User: What is the target?

Reply: It is a Kitasatospora response regulator containing a CheY receiver; the sequence may cover just one domain.

User: Here is the target: MPAERPLDQAGLTDRERQVLTHLALGLSNAEIARRLALAEATVKKHLTHAMRKTGQSDRLRAALYAVRHGLTG

And the starting minibinder, our first baseline: PSARERARRIFVRIIRRVATNNPTLDGQDVIDEISNAILRRAVRLRATAGISLDTIEDAIEDAFEIAAATSPFAGAFGRFLRGFRRSRRRR

Backbone model:
Amino acid sequence: MPAERPLDQAGLTDRERQVLTHLALGLSNAEIARRLALAEATVKKHLTHAMRKTGQSDRLRAALYAVRHGLTG
Amino acid sequence: PSARERARRIFVRIIRRVATNNPTLDGQDVIDEISNAILRRAVRLRATAGISLDTIEDAIEDAFEIAAATSPFAGAFGRFLRGFRRSRRRR
């Protein structure tokens, strides 16, 4: 398991940050897609990239990463 | 009961409900559904009861440990729990 990368070193795009922000609220990919006006497949792609960049291996860890790093506030 | 114990009881209920409602999902898909449900509740618990993120994470670990003992998804839950614990130690 790769170590967690600090937020400022992860290289997240604006879209990847937006996806993580909504993921931290417990939204499904379909709900995130509706909120961001994206296709659900695009949301999944952004999430996959964000998980790789942050060193998080699943959506729960990625959401908790977003909470820890204050991505929603 | 402690905040950790209260959150744990809530998360056990969620894990069991999602598993019962989705018996044909594979382990990864059921973990994803559980994750969404736990996060929604955790947001409310933090907002309304002021429960810390550490306490939420402790309760998640406790809940998966309990649910893994009695679920057809025990393997997936156990594997997830071990990874979750490892990831927390490396932060």
């Amino acid at each position: 398991m790769p170590a967690e990368r600090p937020l400022d070193q992860a290289g997240l795009t604006d879209r990847e940050r937006q996806v993580l922000t909504h993921l931290a609220l417990g939204l499904s990919n379909a709900e995130i897609a509706r909120r961001l006006a994206l296709a659900e497949a695009t949301v999944k792609k952004h999430l996959t990239h964000a998980m790789r960049k942050t060193g998080q291996s699943d959506r729960l860890r990625a959401a908790l990463y977003a909470v820890r790093h204050g991505l929603t506030g | 009961p402690s905040a950790r114990e209260r959150a744990r009881r809530i998360f056990v209920r969620i894990i069991r409900r999602v598993a019962t409602n989705n018996p044909t999902l594979d382990g990864q898909d059921v973990i994803d559904e559980i994750s969404n449900a736990i996060l929604r509740r955790a947001v409310r618990l933090r907002a309304t009861a002021g429960i810390s993120l550490d306490t939420i994470e402790d309760a998640i670990e406790d809940a998966f440990e309990i649910a893994a003992a009695t679920s057809p998804f025990a393997g997936a839950f156990g594997r997830f729990l071990r990874g979750f614990r490892r990831s927390r130690r490396r932060r």

Where does it sit?

Reply: Its helices lie against target residues A24 to G26 and D58 to R68, where nonpolar L60, A63, L64 and V67 mingle with arginines. All structures and binding changes here are computed predictions, not laboratory measurements.

User: Binder D32 in helix 2 rests on target R59, while E57 in helix 3 touches target L64 and pairs with R68. Is the D32R, E57I variant a weaker or stronger partner?

Reply: Weaker, the prediction suggests. R32 still meets target R59, but I57 loses the salt bridge. Removing acids beside target arginines probably hurts, though either change could be responsible.

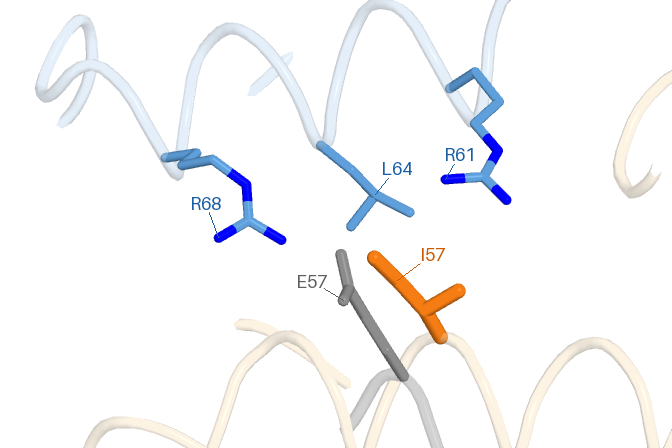
E57I near target R61, L64 and R68, with the old side chain gray, the new orange and target residues blue. Each close-up shows one of several predicted models, with close polar atoms joined by dashes; the discussion ignores those that don't recur across predictions.

User: Binder G83 in helix 4 makes a backbone hydrogen bond to target R61, and the tail's R91 touches target E4 and R68. If the baseline acquires G83I and R91K, which way does binding move?

Reply: Probably nowhere; predicted binding stays flat. I83 grazes target S57 and D58, and K91 remains near R68. Binder F84 now bonds to R61, perhaps compensating.

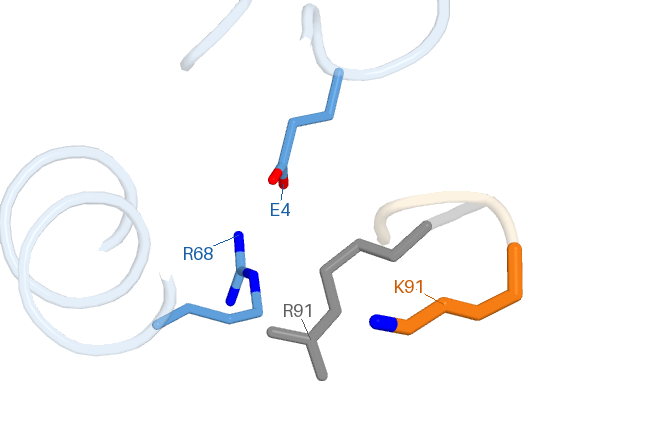
R91K with target E4 and R68.

User: Binder V43 in helix 2 brushes target A24 and L25. Could V43N cost some grip?

Reply: No, the predicted grip tightens, and this becomes the baseline. N43 hydrogen-bonds to the backbone of target A24. Its amide likely satisfies a polar group that valine cannot.

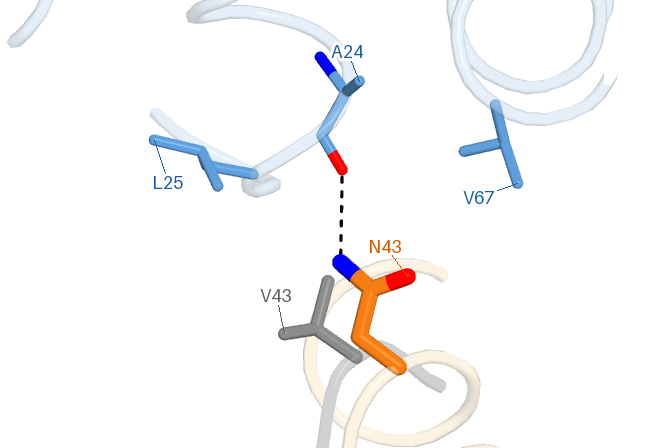
V43N beside target A24, L25 and V67.

User: Binder N36 in helix 2 touches target G26 and hydrogen-bonds to R59; R90 in helix 4 touches target M1. Do N36Q and R90L make a weaker or stronger partner?

Reply: Apparently neither, in the model. Q36 gives up that bond and lies against target G26 and S28, while L90 skims the target's N-terminus. Neither original contact seems essential.

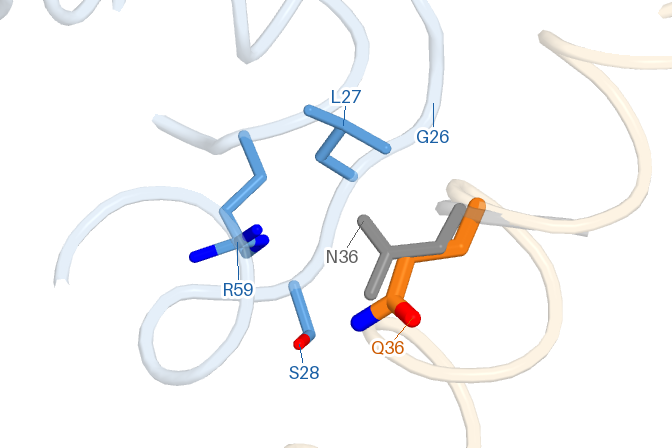
N36Q near target G26, S28 and R59.

User: Binder S35 in helix 2 sits against target L60. With S35W, where does binding go?

Reply: Sharply downward, most likely. No reliable bound arrangement emerges, suggesting that tryptophan is too large for this close approach.

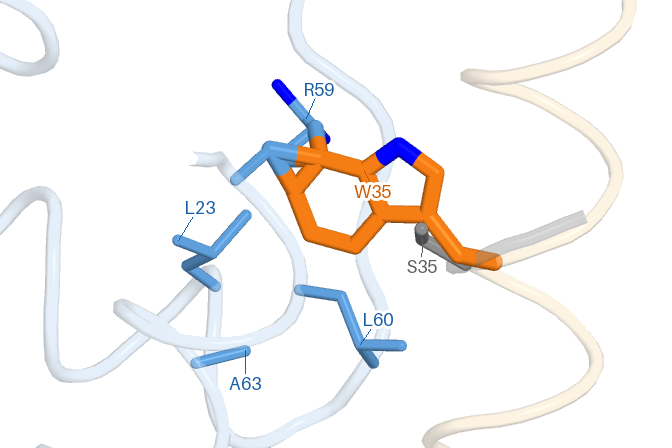
S35W with target L23, R59, L60 and A63.

User: In binder helix 4, R86 grazes target M1 and R90 rests on it. Could R86K with R90D loosen the hold?

Reply: No, the predicted hold stays about the same. K86 settles against target M1, and D90 has no lasting contact. This edge seems to tolerate even a charge reversal.

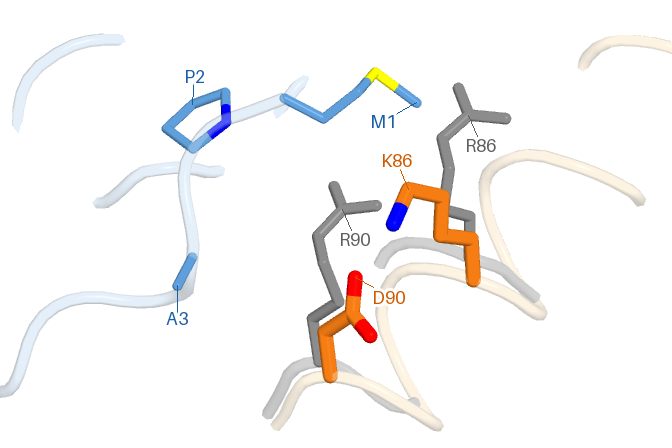
R90D and R86K near target M1, P2 and A3.

User: Binder L39 in helix 2 nestles against target A24, G26 and A63, and R90 touches target M1. Is the L39R, R90M variant weaker or stronger?

Reply: Much weaker, it appears, and the model cannot place it confidently. Since position 90 has tolerated other changes, the likelier cause is forcing a charge into the nonpolar patch at 39.

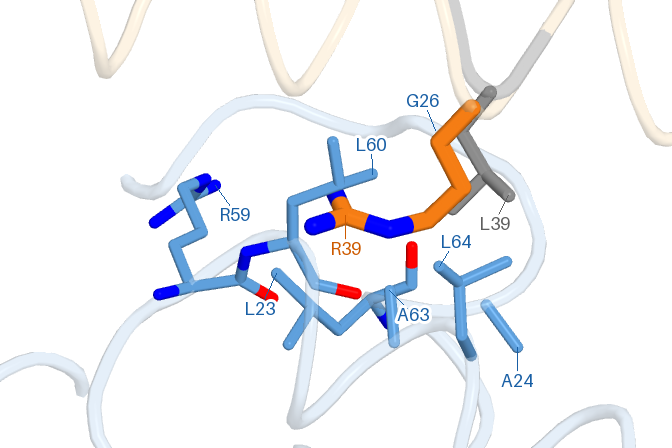
L39R laid onto the earlier design's pose, near target A24, G26, L60 and A63.

User: Next to binder L39, R40 touches target G26 and hydrogen-bonds to its backbone. Which way do L39F and R40M take binding?

Reply: Steeply downward, by prediction. F39 additionally reaches target L60, L64 and V67, but M40 only touches G26, and the backbone bonds from binder positions 40 and 43 vanish. The ring may wedge the helix out of place.

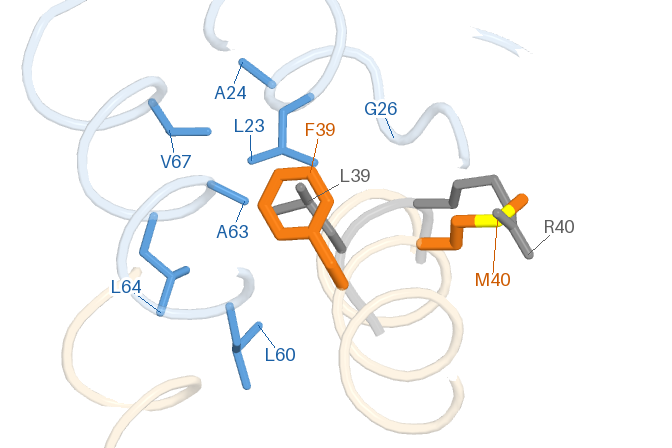
L39F and R40M near target A24, G26, L60, L64 and V67.

User: In binder helix 3, L53 covers target V67 and R68, and E57 meets target L64 and R68. Could L53V with E57D cost grip?

Reply: Yes, the modelled grip loosens. D57 forms salt bridges with target R61 and R68 but leaves L64, and V53 leaves V67. Shorter side chains probably sacrifice nonpolar cover, though their separate effects are unknown.

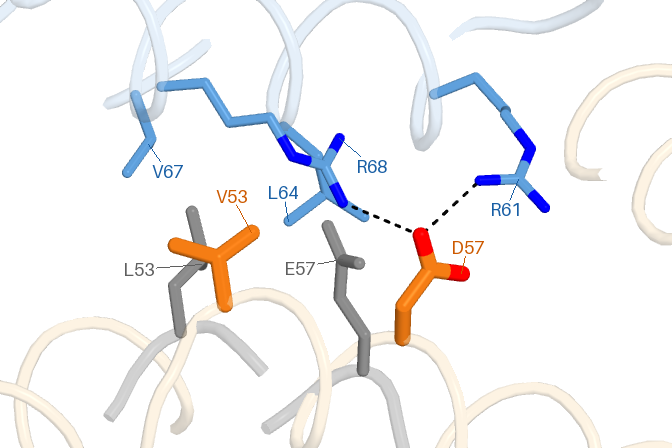
E57D and L53V with target R61, L64, V67 and R68.

User: Binder F80 in helix 4 lies on target D58 and L60, and R91 on target E4 and R68. Is the F80R, R91S variant weaker or stronger?

Reply: Weaker, according to the model. Neither new residue keeps a steady contact, and binder F84 slips off target L64. Losing the ring over L60 is a plausible cause, but it isn't isolated.

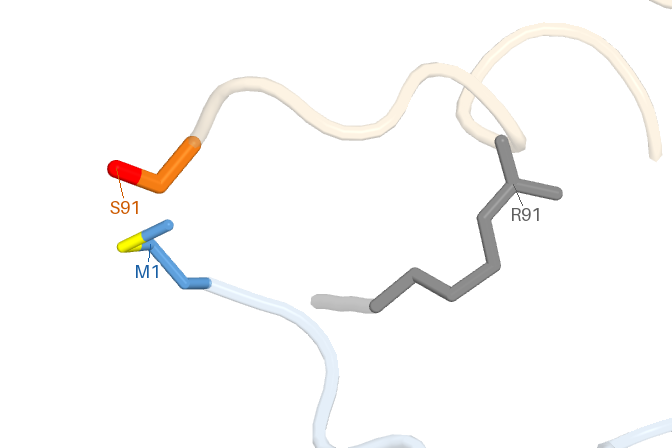
R91S near target M1, with the old binder laid onto the new pose.

User: Binder R40 bonds to the backbone of target G26. With R40L alone, where does binding move?

Reply: Downward, most likely. L40 still touches G26, but its side chain cannot donate a hydrogen bond, which probably explains the loss.

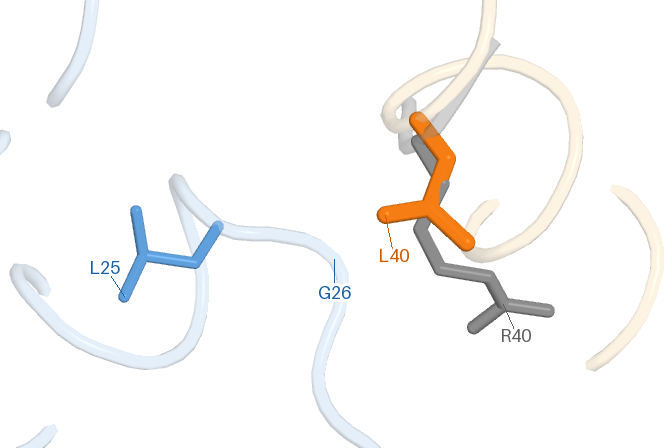
R40L beside target L25 and G26.

User: Binder R46 in helix 2 just reaches target V67. Could R46H cost grip?

Reply: Yes, the predicted grip loosens. H46 grazes V67 much as before, so the contacts don't explain it.

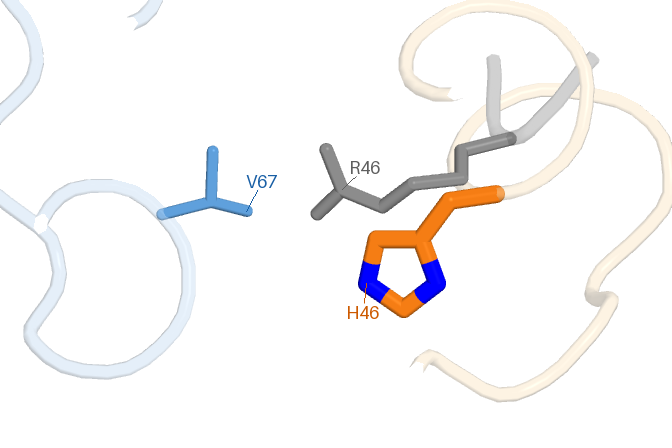
R46H near target V67.

User: Binder L39 contacts target A24, G26 and A63. Does L39F alone make a weaker or stronger partner?

Reply: Far weaker, it appears. F39 again spreads onto target L60, L64 and V67, while binder D32 leaves target R59. The ring alone is enough for the predicted drop, probably through crowding.

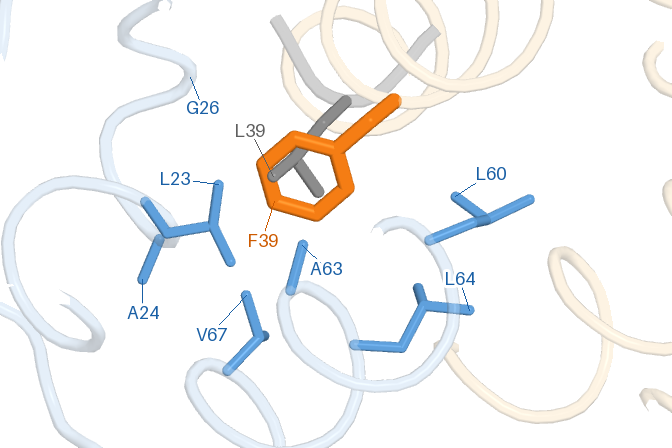
L39F among target A24, G26, L60, A63, L64 and V67.

User: Suppose L39F comes with R46K, at the binder position that skims target V67. Which way then?

Reply: Far downward, the model suggests. F39 makes the same broad contacts, and K46 still only skims V67. Lysine seemingly does nothing to relieve the ring's bulk.

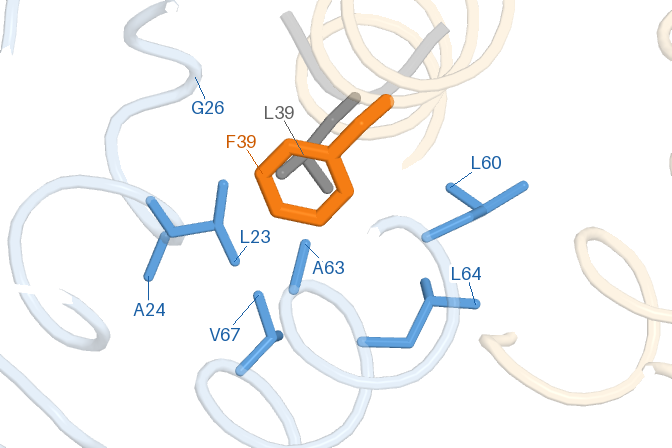
L39F with target A24, G26, L60, A63, L64 and V67.

User: Binder L39 sits on target A24, G26 and A63, while G83 now has no steady contact. Could L39I with G83N cost grip?

Reply: No, the computed grip tightens, and both changes join the baseline. I39 keeps those contacts and adds target L60 and L64; N83 brushes target S57. Isoleucine may fill the patch without a ring's bulk, though neither change is tested alone.

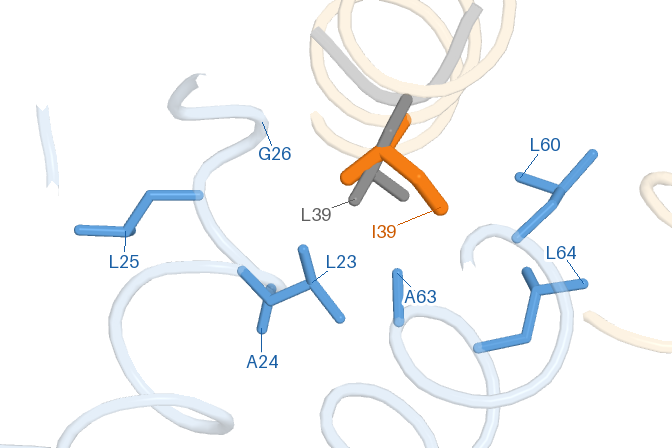
L39I among target A24, G26, L60, A63 and L64.

User: Binder I60 in helix 3 rests on target L60. Is I60R a weaker or stronger partner?

Reply: Much weaker, by prediction. Binder R60 forms a salt bridge with target D58 but sits near positive R61, and binder F80 loses target D58 and L60. Repulsion and disturbed packing likely outweigh the new pairing.

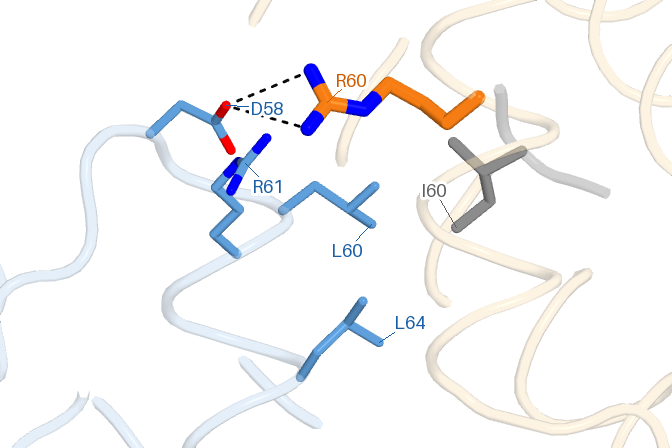
I60R near target D58, L60, R61 and L64.

User: Binder G78 and R89 in helix 4 have no regular target contact. Where do G78A and R89A move binding?

Reply: Probably nowhere; the prediction stays level. Neither alanine engages the target, which may be why they matter little.

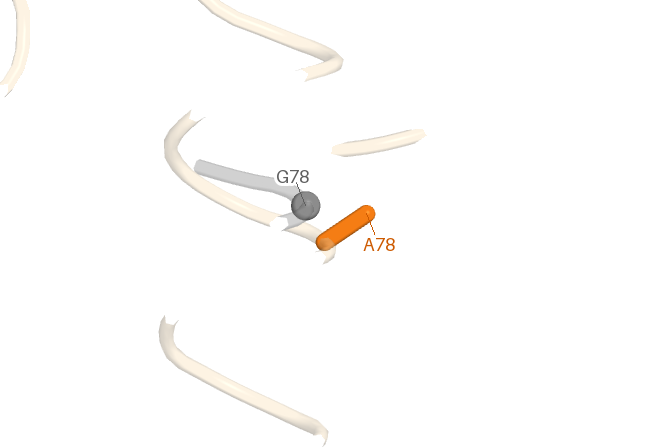
G78A, with no target residue close enough to draw.

User: Which design comes out best?

Reply: The one carrying V43N, L39I and G83N. It is predicted to bind far better than the start, with a confidently modelled interface.

Its sequence is: PSARERARRIFVRIIRRVATNNPTLDGQDVIDEISNAIIRRANRLRATAGISLDTIEDAIEDAFEIAAATSPFAGAFGRFLRNFRRSRRRR

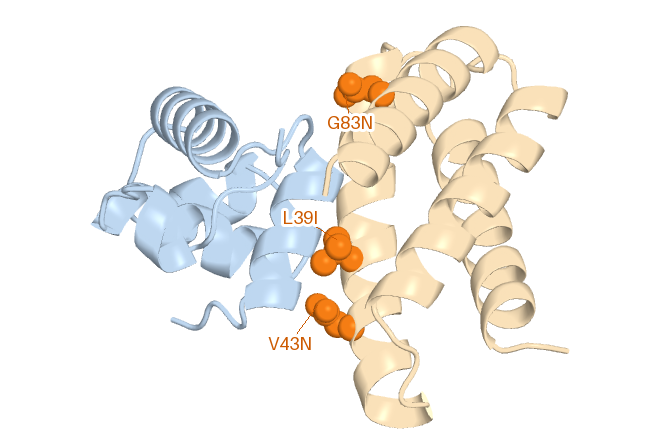
The final complex, with the target pale blue, the binder pale orange and side chains that differ from the start as orange spheres.

User: What does this target want from a binder?

Reply: The predictions favor snug nonpolar cover around target L60, A63 and L64: isoleucine at binder positions 39 and 60, small serine at 35, and probably the rings of F80 and F84. They favor hydrogen-bond donors, binder R40 and N43, facing the backbone of target G26 and A24. Binder L53 and E57 seem worth keeping for their reach and for E57's charge beside target R61 and R68, and R46 fares better than histidine.

They disfavor aromatic bulk at binder positions 35 and 39, and arginine at 60 and probably 39. Extra contacts or a new salt bridge need not improve predicted binding, while binder positions 86, 89 and 90 appear forgiving.